The starting design was a 122-residue nanobody against an XRE family transcriptional regulator from Capnocytophaga.

Target sequence, possibly one domain of the protein: MIQAHTIQVNLKPEIIAQIDDTAIAHLHIKTSENTSTLKKWMRYGSEKLTHYSFLIALSEVFSLPVEELVEVHRS

Starting nanobody: EVQLVESGGGLVQPGGSLTLSCAASGFTVSDYLMAWYRQAPGKKRELVAGINARGIPNYADSVKGRFTISRDNAKNSVYLQMNSLRAEDTAVYYCAAFRFGRSAASRRYEYWGQGTLVTVSS

All structures and binding effects here were computed, not measured. Numbering is sequential along each chain and follows no antibody scheme.

The nanobody sat on a largely helical surface. Its L33 in CDR1 lay against target H26, and framework L47 covered target A25, H26 and I29. CDR2 spanned target I29, K30, E60 and S63. In CDR3, F98 met target T22 and F100 lay among target Q18, A23, V61 and F62, while R102 and R108 formed salt bridges with target E68 and D20, respectively.

## Trial 1: Y59F

The Y59F mutant was predicted to bind about as well as the starting design, which remained the parent sequence. Either ring at this CDR2 position only grazed target I29, so the hydroxyl appeared to contribute little.

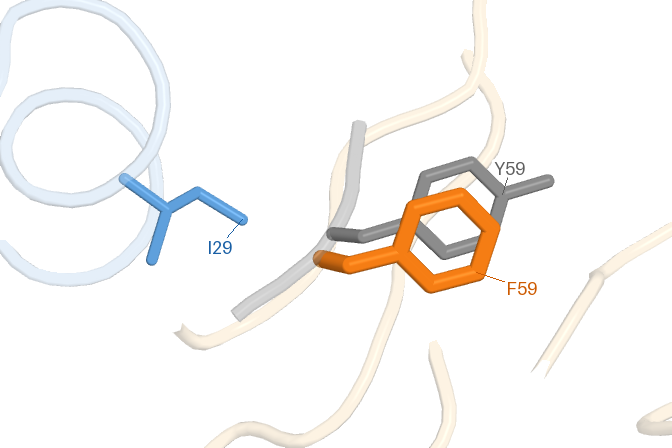
Y59F beside target I29, with the old side chain gray, the new one orange and target residues blue. Only one of the repeated predictions is pictured each time, with dashes for its possible hydrogen bonds; the text follows the consensus of the predictions, so the two can differ.

## Trial 2: F100Y

Relative to the parent sequence, F100Y strengthened the predicted association and was carried forward. The CDR3 ring still lay against target Q18, A23 and F62, lost its contact with V61, and gained hydrogen bonds to target D20 and the A23 backbone. Tyrosine probably suited this partly polar site because it added a hydrogen-bonding group while preserving aromatic packing.

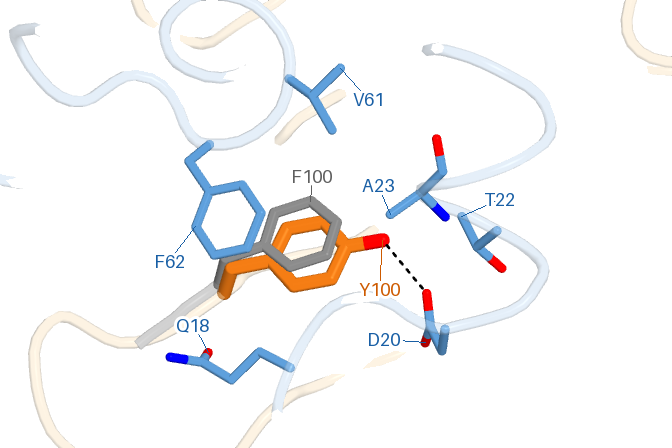
F100Y among target Q18, D20, A23, V61 and F62.

## Trial 3: L33F, I56S, G101A

For the L33F, I56S and G101A variant, predicted binding strength shrank sharply, and the set was dropped. In the parent sequence, L33 touched target H26, I56 touched target E60, and the G101 backbone hydrogen-bonded to target Q18. The variant could not be placed reliably, and no single mutation could be blamed.

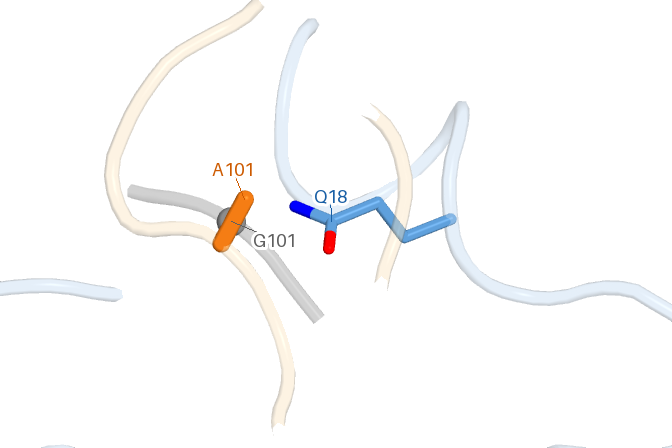
G101A beside target Q18.

## Trial 4: L33F

L33F alone was predicted to impair binding severely and was not kept. No dependable complex emerged to show why. The larger, rigid ring may have been hard to fit against target H26 with the surrounding binder residues as they stood.

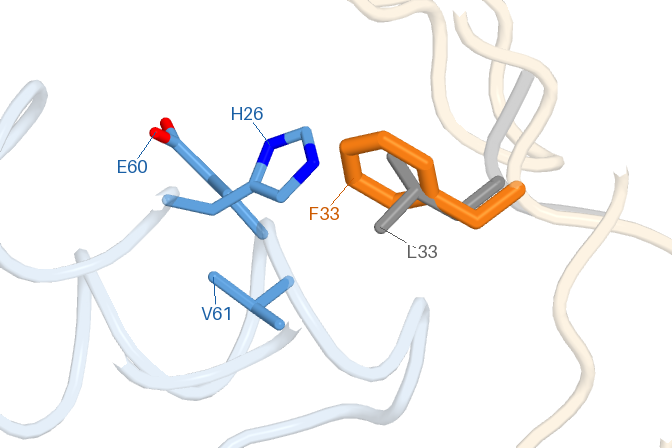
L33F near target H26, E60 and V61.

## Trial 5: N58Y, Y59R, Y100D

The N58Y, Y59R and Y100D mutant was expected to bind far less avidly than the parent sequence and was discarded. Its placement was uncertain. Aspartate removed the ring at binder position 100 and would have put a negative charge near target D20, but the two CDR2 mutations, beside target I29 and K30, could also have contributed.

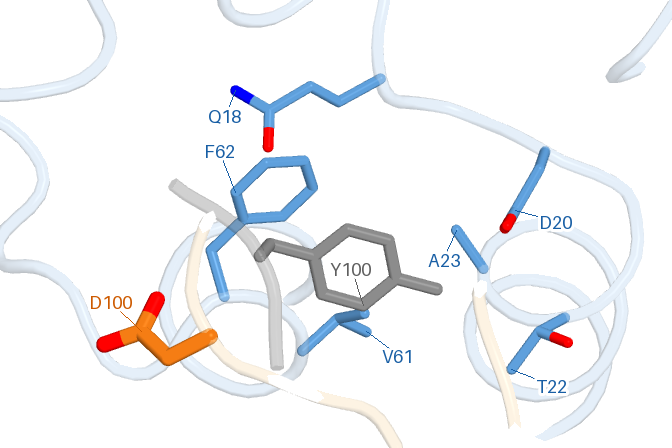
Y100D laid onto the earlier pose, among target Q18, D20, A23 and F62.

## Trial 6: A53T

Compared with the parent sequence, A53T weakened the modelled association, so alanine stayed. A53 in CDR2 had hydrogen-bonded to target S63 through its backbone. Threonine both hydrogen-bonded to and pressed against S63, while binder N52 lost its packing against target E60 and Y100 regained target V61. The branched side chain may have nudged CDR2, though these contacts did not clearly explain the loss.

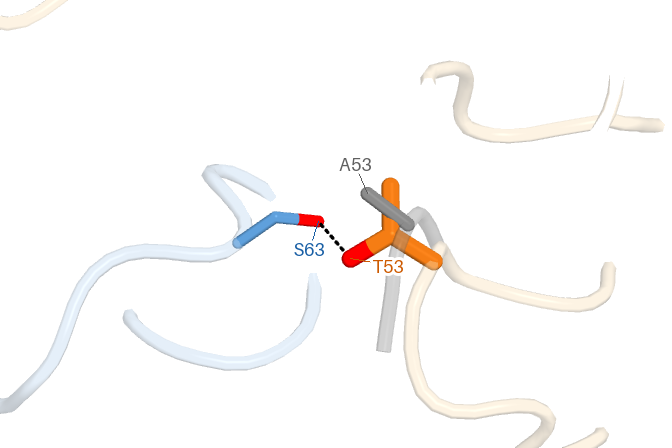
A53T beside target S63.

## Trial 7: A53L, N58F, F98S

For the A53L, N58F and F98S variant, computed binding strength fell steeply, and the parent sequence stood. The set added hydrophobic bulk to CDR2, near target S63, I29 and K30, and removed the CDR3 ring that had covered target T22. Without a credible bound structure, crowding could not be distinguished from lost packing.

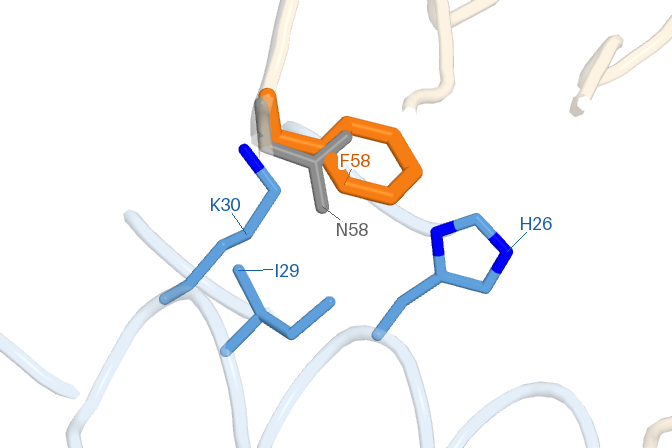
N58F superimposed on the earlier pose, near target H26, I29 and K30.

## Trial 8: L33P, Y59L, R108K

Together, L33P, Y59L and R108K were predicted to impair binding greatly and were rejected. No clear binding mode was found. Binder R108 had engaged target Q18 and D20, and lysine would keep its charge but not its broad hydrogen-bonding group. Proline might also have distorted CDR1 beside target H26, whereas Y59 had little contact to lose.

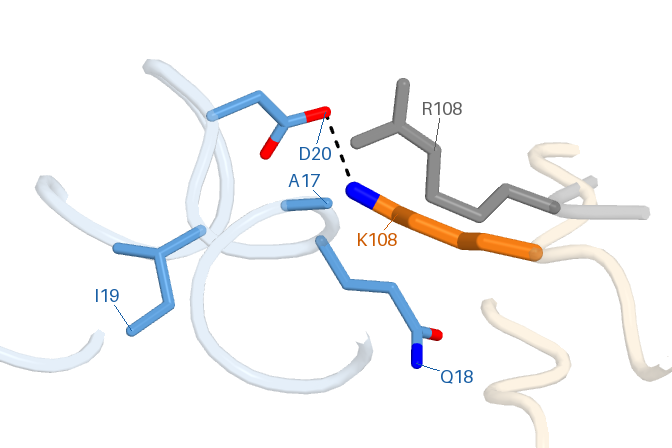
R108K near target A17, Q18, I19 and D20.

## Trial 9: N52D, A104R

The N52D and A104R mutant was expected to bind less avidly than the parent sequence and was set aside. In CDR3, R104 turned a glancing contact with target E14 into a salt bridge. In CDR2, D52 lost asparagine's hydrogen bond to the target E60 backbone and brought a like charge close to that glutamate. Binder A53 also lost its bond to target S63, although N58 gained one to target K30. The costs apparently outweighed the gains, but neither mutation was tested alone.

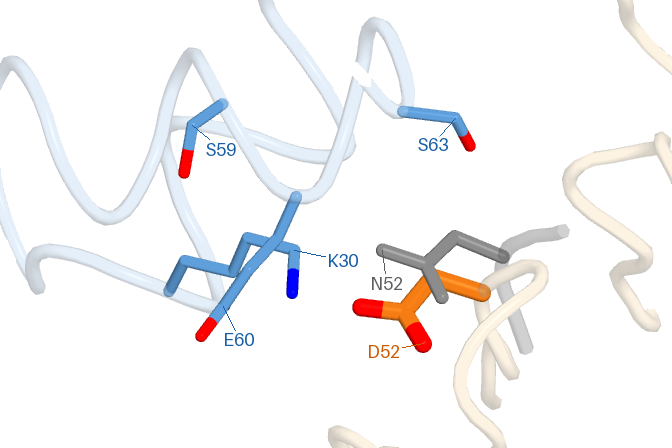
N52D among target K30, S59, E60 and S63.

## Trial 10: L33Q, R102L, R108Y

Relative to the parent sequence, L33Q, R102L and R108Y greatly weakened the predicted association and were not retained. The mutations removed the arginines that had paired with target E68 and D20, and put a polar amide where leucine had met target H26. Any of these could have mattered, but the modelled complex was too uncertain to say.

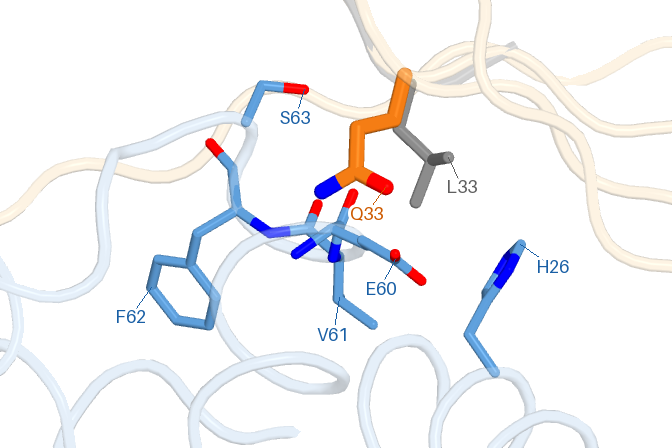
L33Q overlaid on the earlier pose, near target H26, E60 and V61.

## Trial 11: Y100E

For the Y100E variant, predicted binding strength dropped heavily, and tyrosine stayed. The nanobody had no well-defined position on the target. Glutamate presumably could not replace the ring against target Q18, A23 and F62, and its charge may have been repelled by target D20.

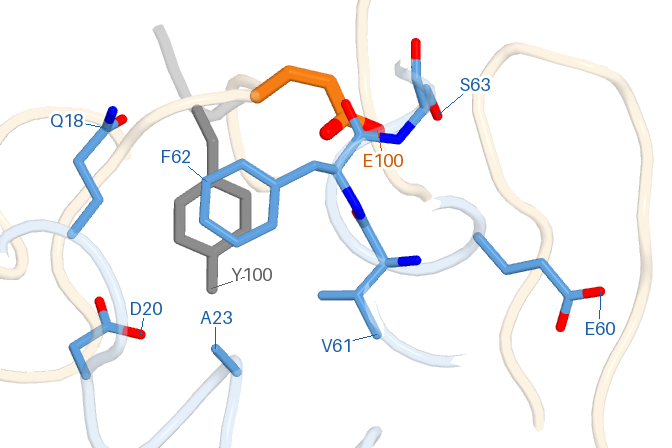
Y100E laid onto the earlier pose, among target Q18, D20, A23 and F62.

## Trial 12: L33F, N52D, G101A

L33F, N52D and G101A together were predicted to improve binding, and this variant became the parent sequence. F33 kept the contact with target H26 and also reached V61. D52 formed a salt bridge with target K30, though it remained near the like charge of E60, and A101 preserved the backbone bond to target Q18.

The surrounding contacts changed too. Binder Y37 gained a hydrogen bond to target H26, R54 a salt bridge to target E60, and N58 a bond to the target I29 backbone. Binder A53 and Y100 lost their bonds to target S63 and D20, respectively, and I56 eased away from target E60.

Each mutation had already appeared in a variant that fared worse, L33F even by itself, so context evidently mattered. Pairing D52 with target K30, which had not happened in trial 9, may have favored an arrangement with room for F33.

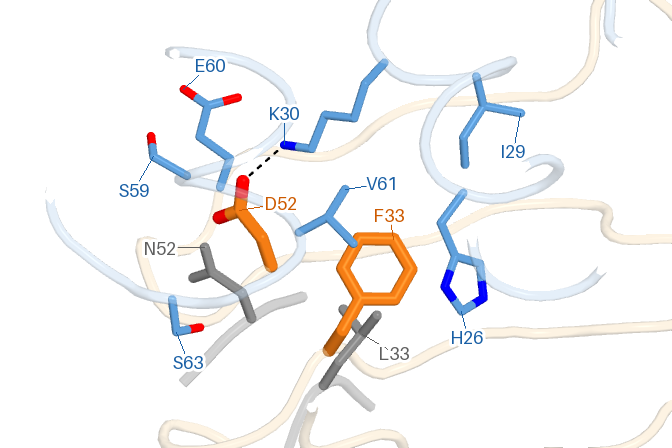
N52D and L33F near target H26, K30, E60 and V61.

## Trial 13: D52K

The D52K mutant was expected to bind far less avidly than the parent sequence and was dropped. It gave no trustworthy complex. Although lysine might have complemented target E60, it removed the salt-bridge partner of target K30 and put a positive charge there instead. That suggested K30 was the more important neighbor in this background.

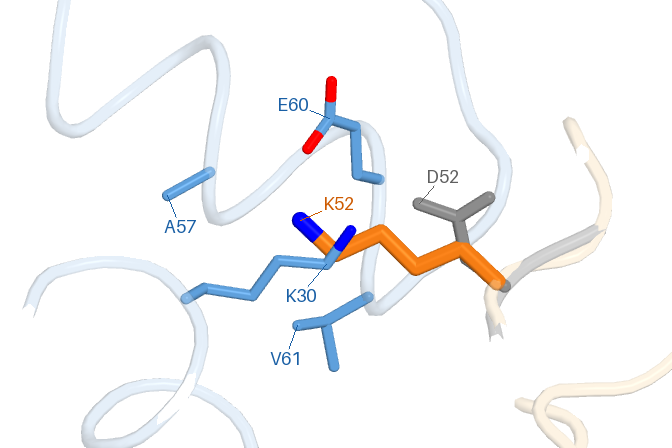
D52K superimposed on the earlier pose, near target K30 and E60.

## Trial 14: I56S, N58G

Against the parent sequence, I56S and N58G strengthened the modelled association, and both were carried forward. I56 had only skimmed target K30 and E60, whereas S56 hydrogen-bonded to K30 through both backbone and side chain. G58 gave up asparagine's packing and hydrogen bonds with target I29 and K30. Binder F33 now lay against K30, D52 ceased to pack there but kept its salt bridge, and R54 lost its pairing with target E60. Smaller residues may have let CDR2 settle around the lysine, though their separate effects were unknown.

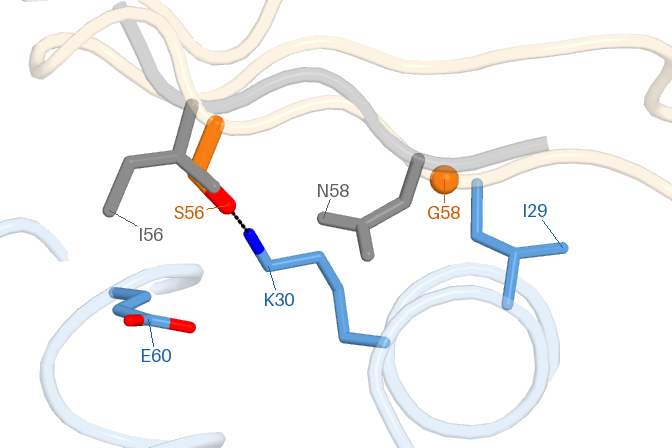
N58G and I56S near target I29, K30 and E60.

## Trial 15: Y100F

For the Y100F variant, predicted binding strength shrank greatly, and the reversion was rejected. Phenylalanine kept the packing against target Q18, A23, V61 and F62 but lacked the hydrogen bond that Y100 now made to target H26. As in trial 2, this pointed to the value of the hydroxyl, even though its partner had changed.

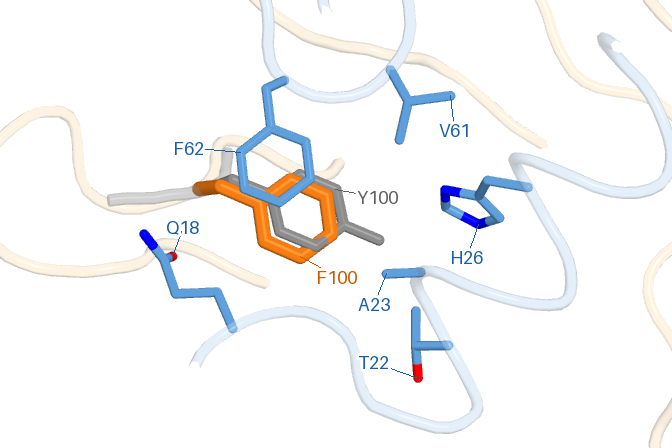
Y100F among target Q18, A23, H26, V61 and F62.

## Trial 16: S56Y, Y100V, A101Y

S56Y, Y100V and A101Y were predicted to impair binding severely and were discarded. The nanobody shifted on the target. Y56 lost serine's bonds to target K30, and Y101 lost the backbone bond to target Q18 without finding a stable partner. V100 lay against target F62 and L64, with a bond between its backbone and that of F62, but no longer reached H26. A restored salt bridge from binder R102 to target E68 evidently did not compensate.

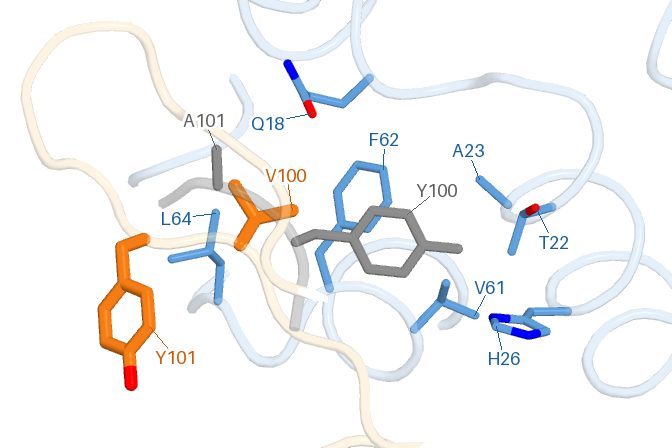
Y100V and A101Y near target Q18, H26, F62 and L64.

## Trial 17: Y100H

The Y100H mutant was expected to bind much less avidly than the parent sequence and was not kept. Its binding mode was unresolved. Histidine is aromatic and polar, but was perhaps too short to fill the site between target A23 and F62 while also bonding to target H26.

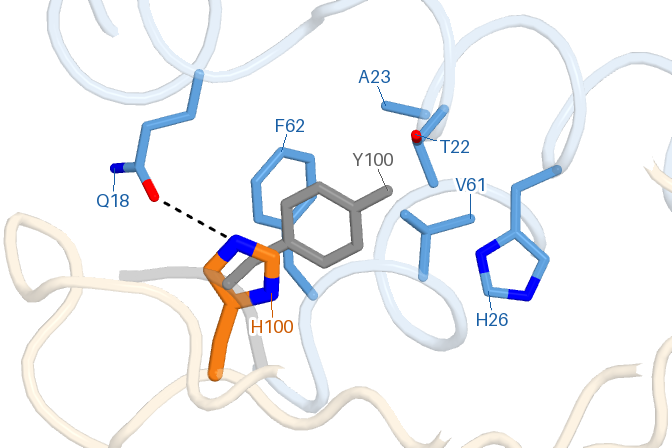
Y100H among target Q18, A23, H26, V61 and F62.

## Trial 18: G50R, F98Y, Y100F

Relative to the parent sequence, G50R, F98Y and Y100F sharply weakened the computed association and were dropped. No reliable complex was obtained. Y100F had been very costly alone, so the trial said little about placing arginine beside target I29 or adding a hydroxyl near target T22 and H26.

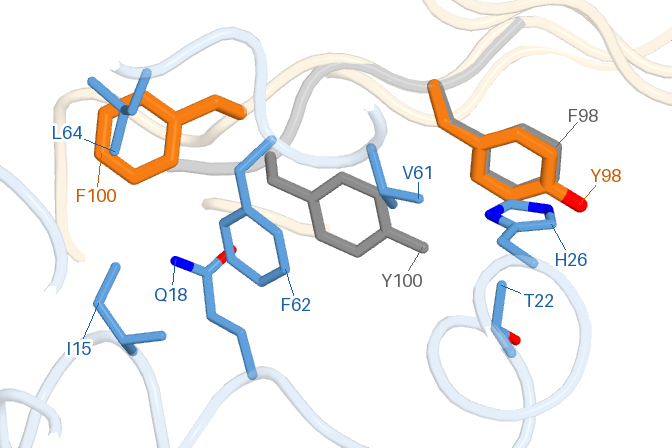
Y100F and F98Y overlaid on the earlier pose, near target Q18, T22, H26 and F62.

## Trial 19: F98S

For the F98S variant, predicted binding strength fell steeply, and phenylalanine stayed. The CDR3 ring had covered target T22 and H26, a surface that serine was probably too small to span. The variant could not be positioned with confidence.

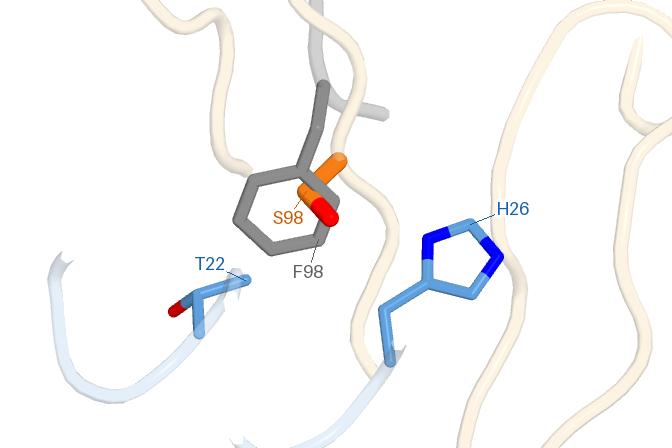
F98S beside target T22 and H26.

## The design and its interface

The best design came from trial 14 and carried L33F, N52D, I56S, N58G, F100Y and G101A. It was predicted to bind far better than the starting nanobody, with a confidently modelled interface.

Final sequence: EVQLVESGGGLVQPGGSLTLSCAASGFTVSDYFMAWYRQAPGKKRELVAGIDARGSPGYADSVKGRFTISRDNAKNSVYLQMNSLRAEDTAVYYCAAFRYARSAASRRYEYWGQGTLVTVSS

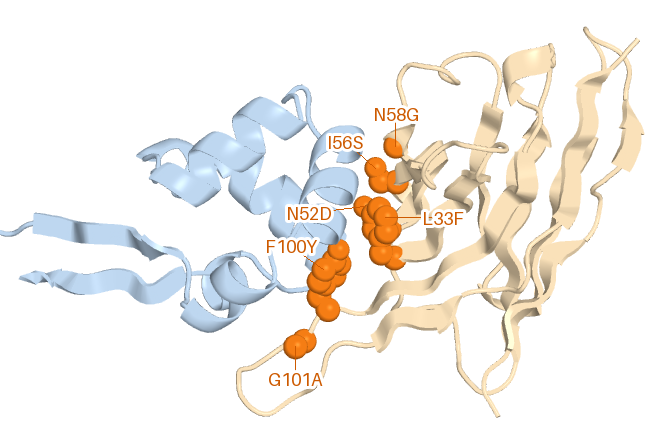
The final complex, with the target pale blue, the binder pale orange and side chains that differ from the start as orange spheres.

The predictions favored an aromatic and hydrophobic cluster around target H26. The clearest preferences were tyrosine at binder position 100, supplying both a ring and a hydroxyl, and phenylalanine over serine at 98. Framework Y37 and L47, never varied, also met H26, as did F33, which was favored only alongside other mutations. Around target K30, the preferred binder combination was an acidic residue at 52, a small hydrogen-bonding one at 56 and glycine at 58. The A101 backbone and R108 held target Q18, R108 paired with target D20, and R102 met target S63 and L64, although neither arginine was tested alone.

The predictions argued against replacing Y100, even with another ring, and against serine at 98, lysine at 52 or threonine at 53. Added bulk elsewhere in CDR2 appeared only in unfavorable combinations, so the case against it was less certain.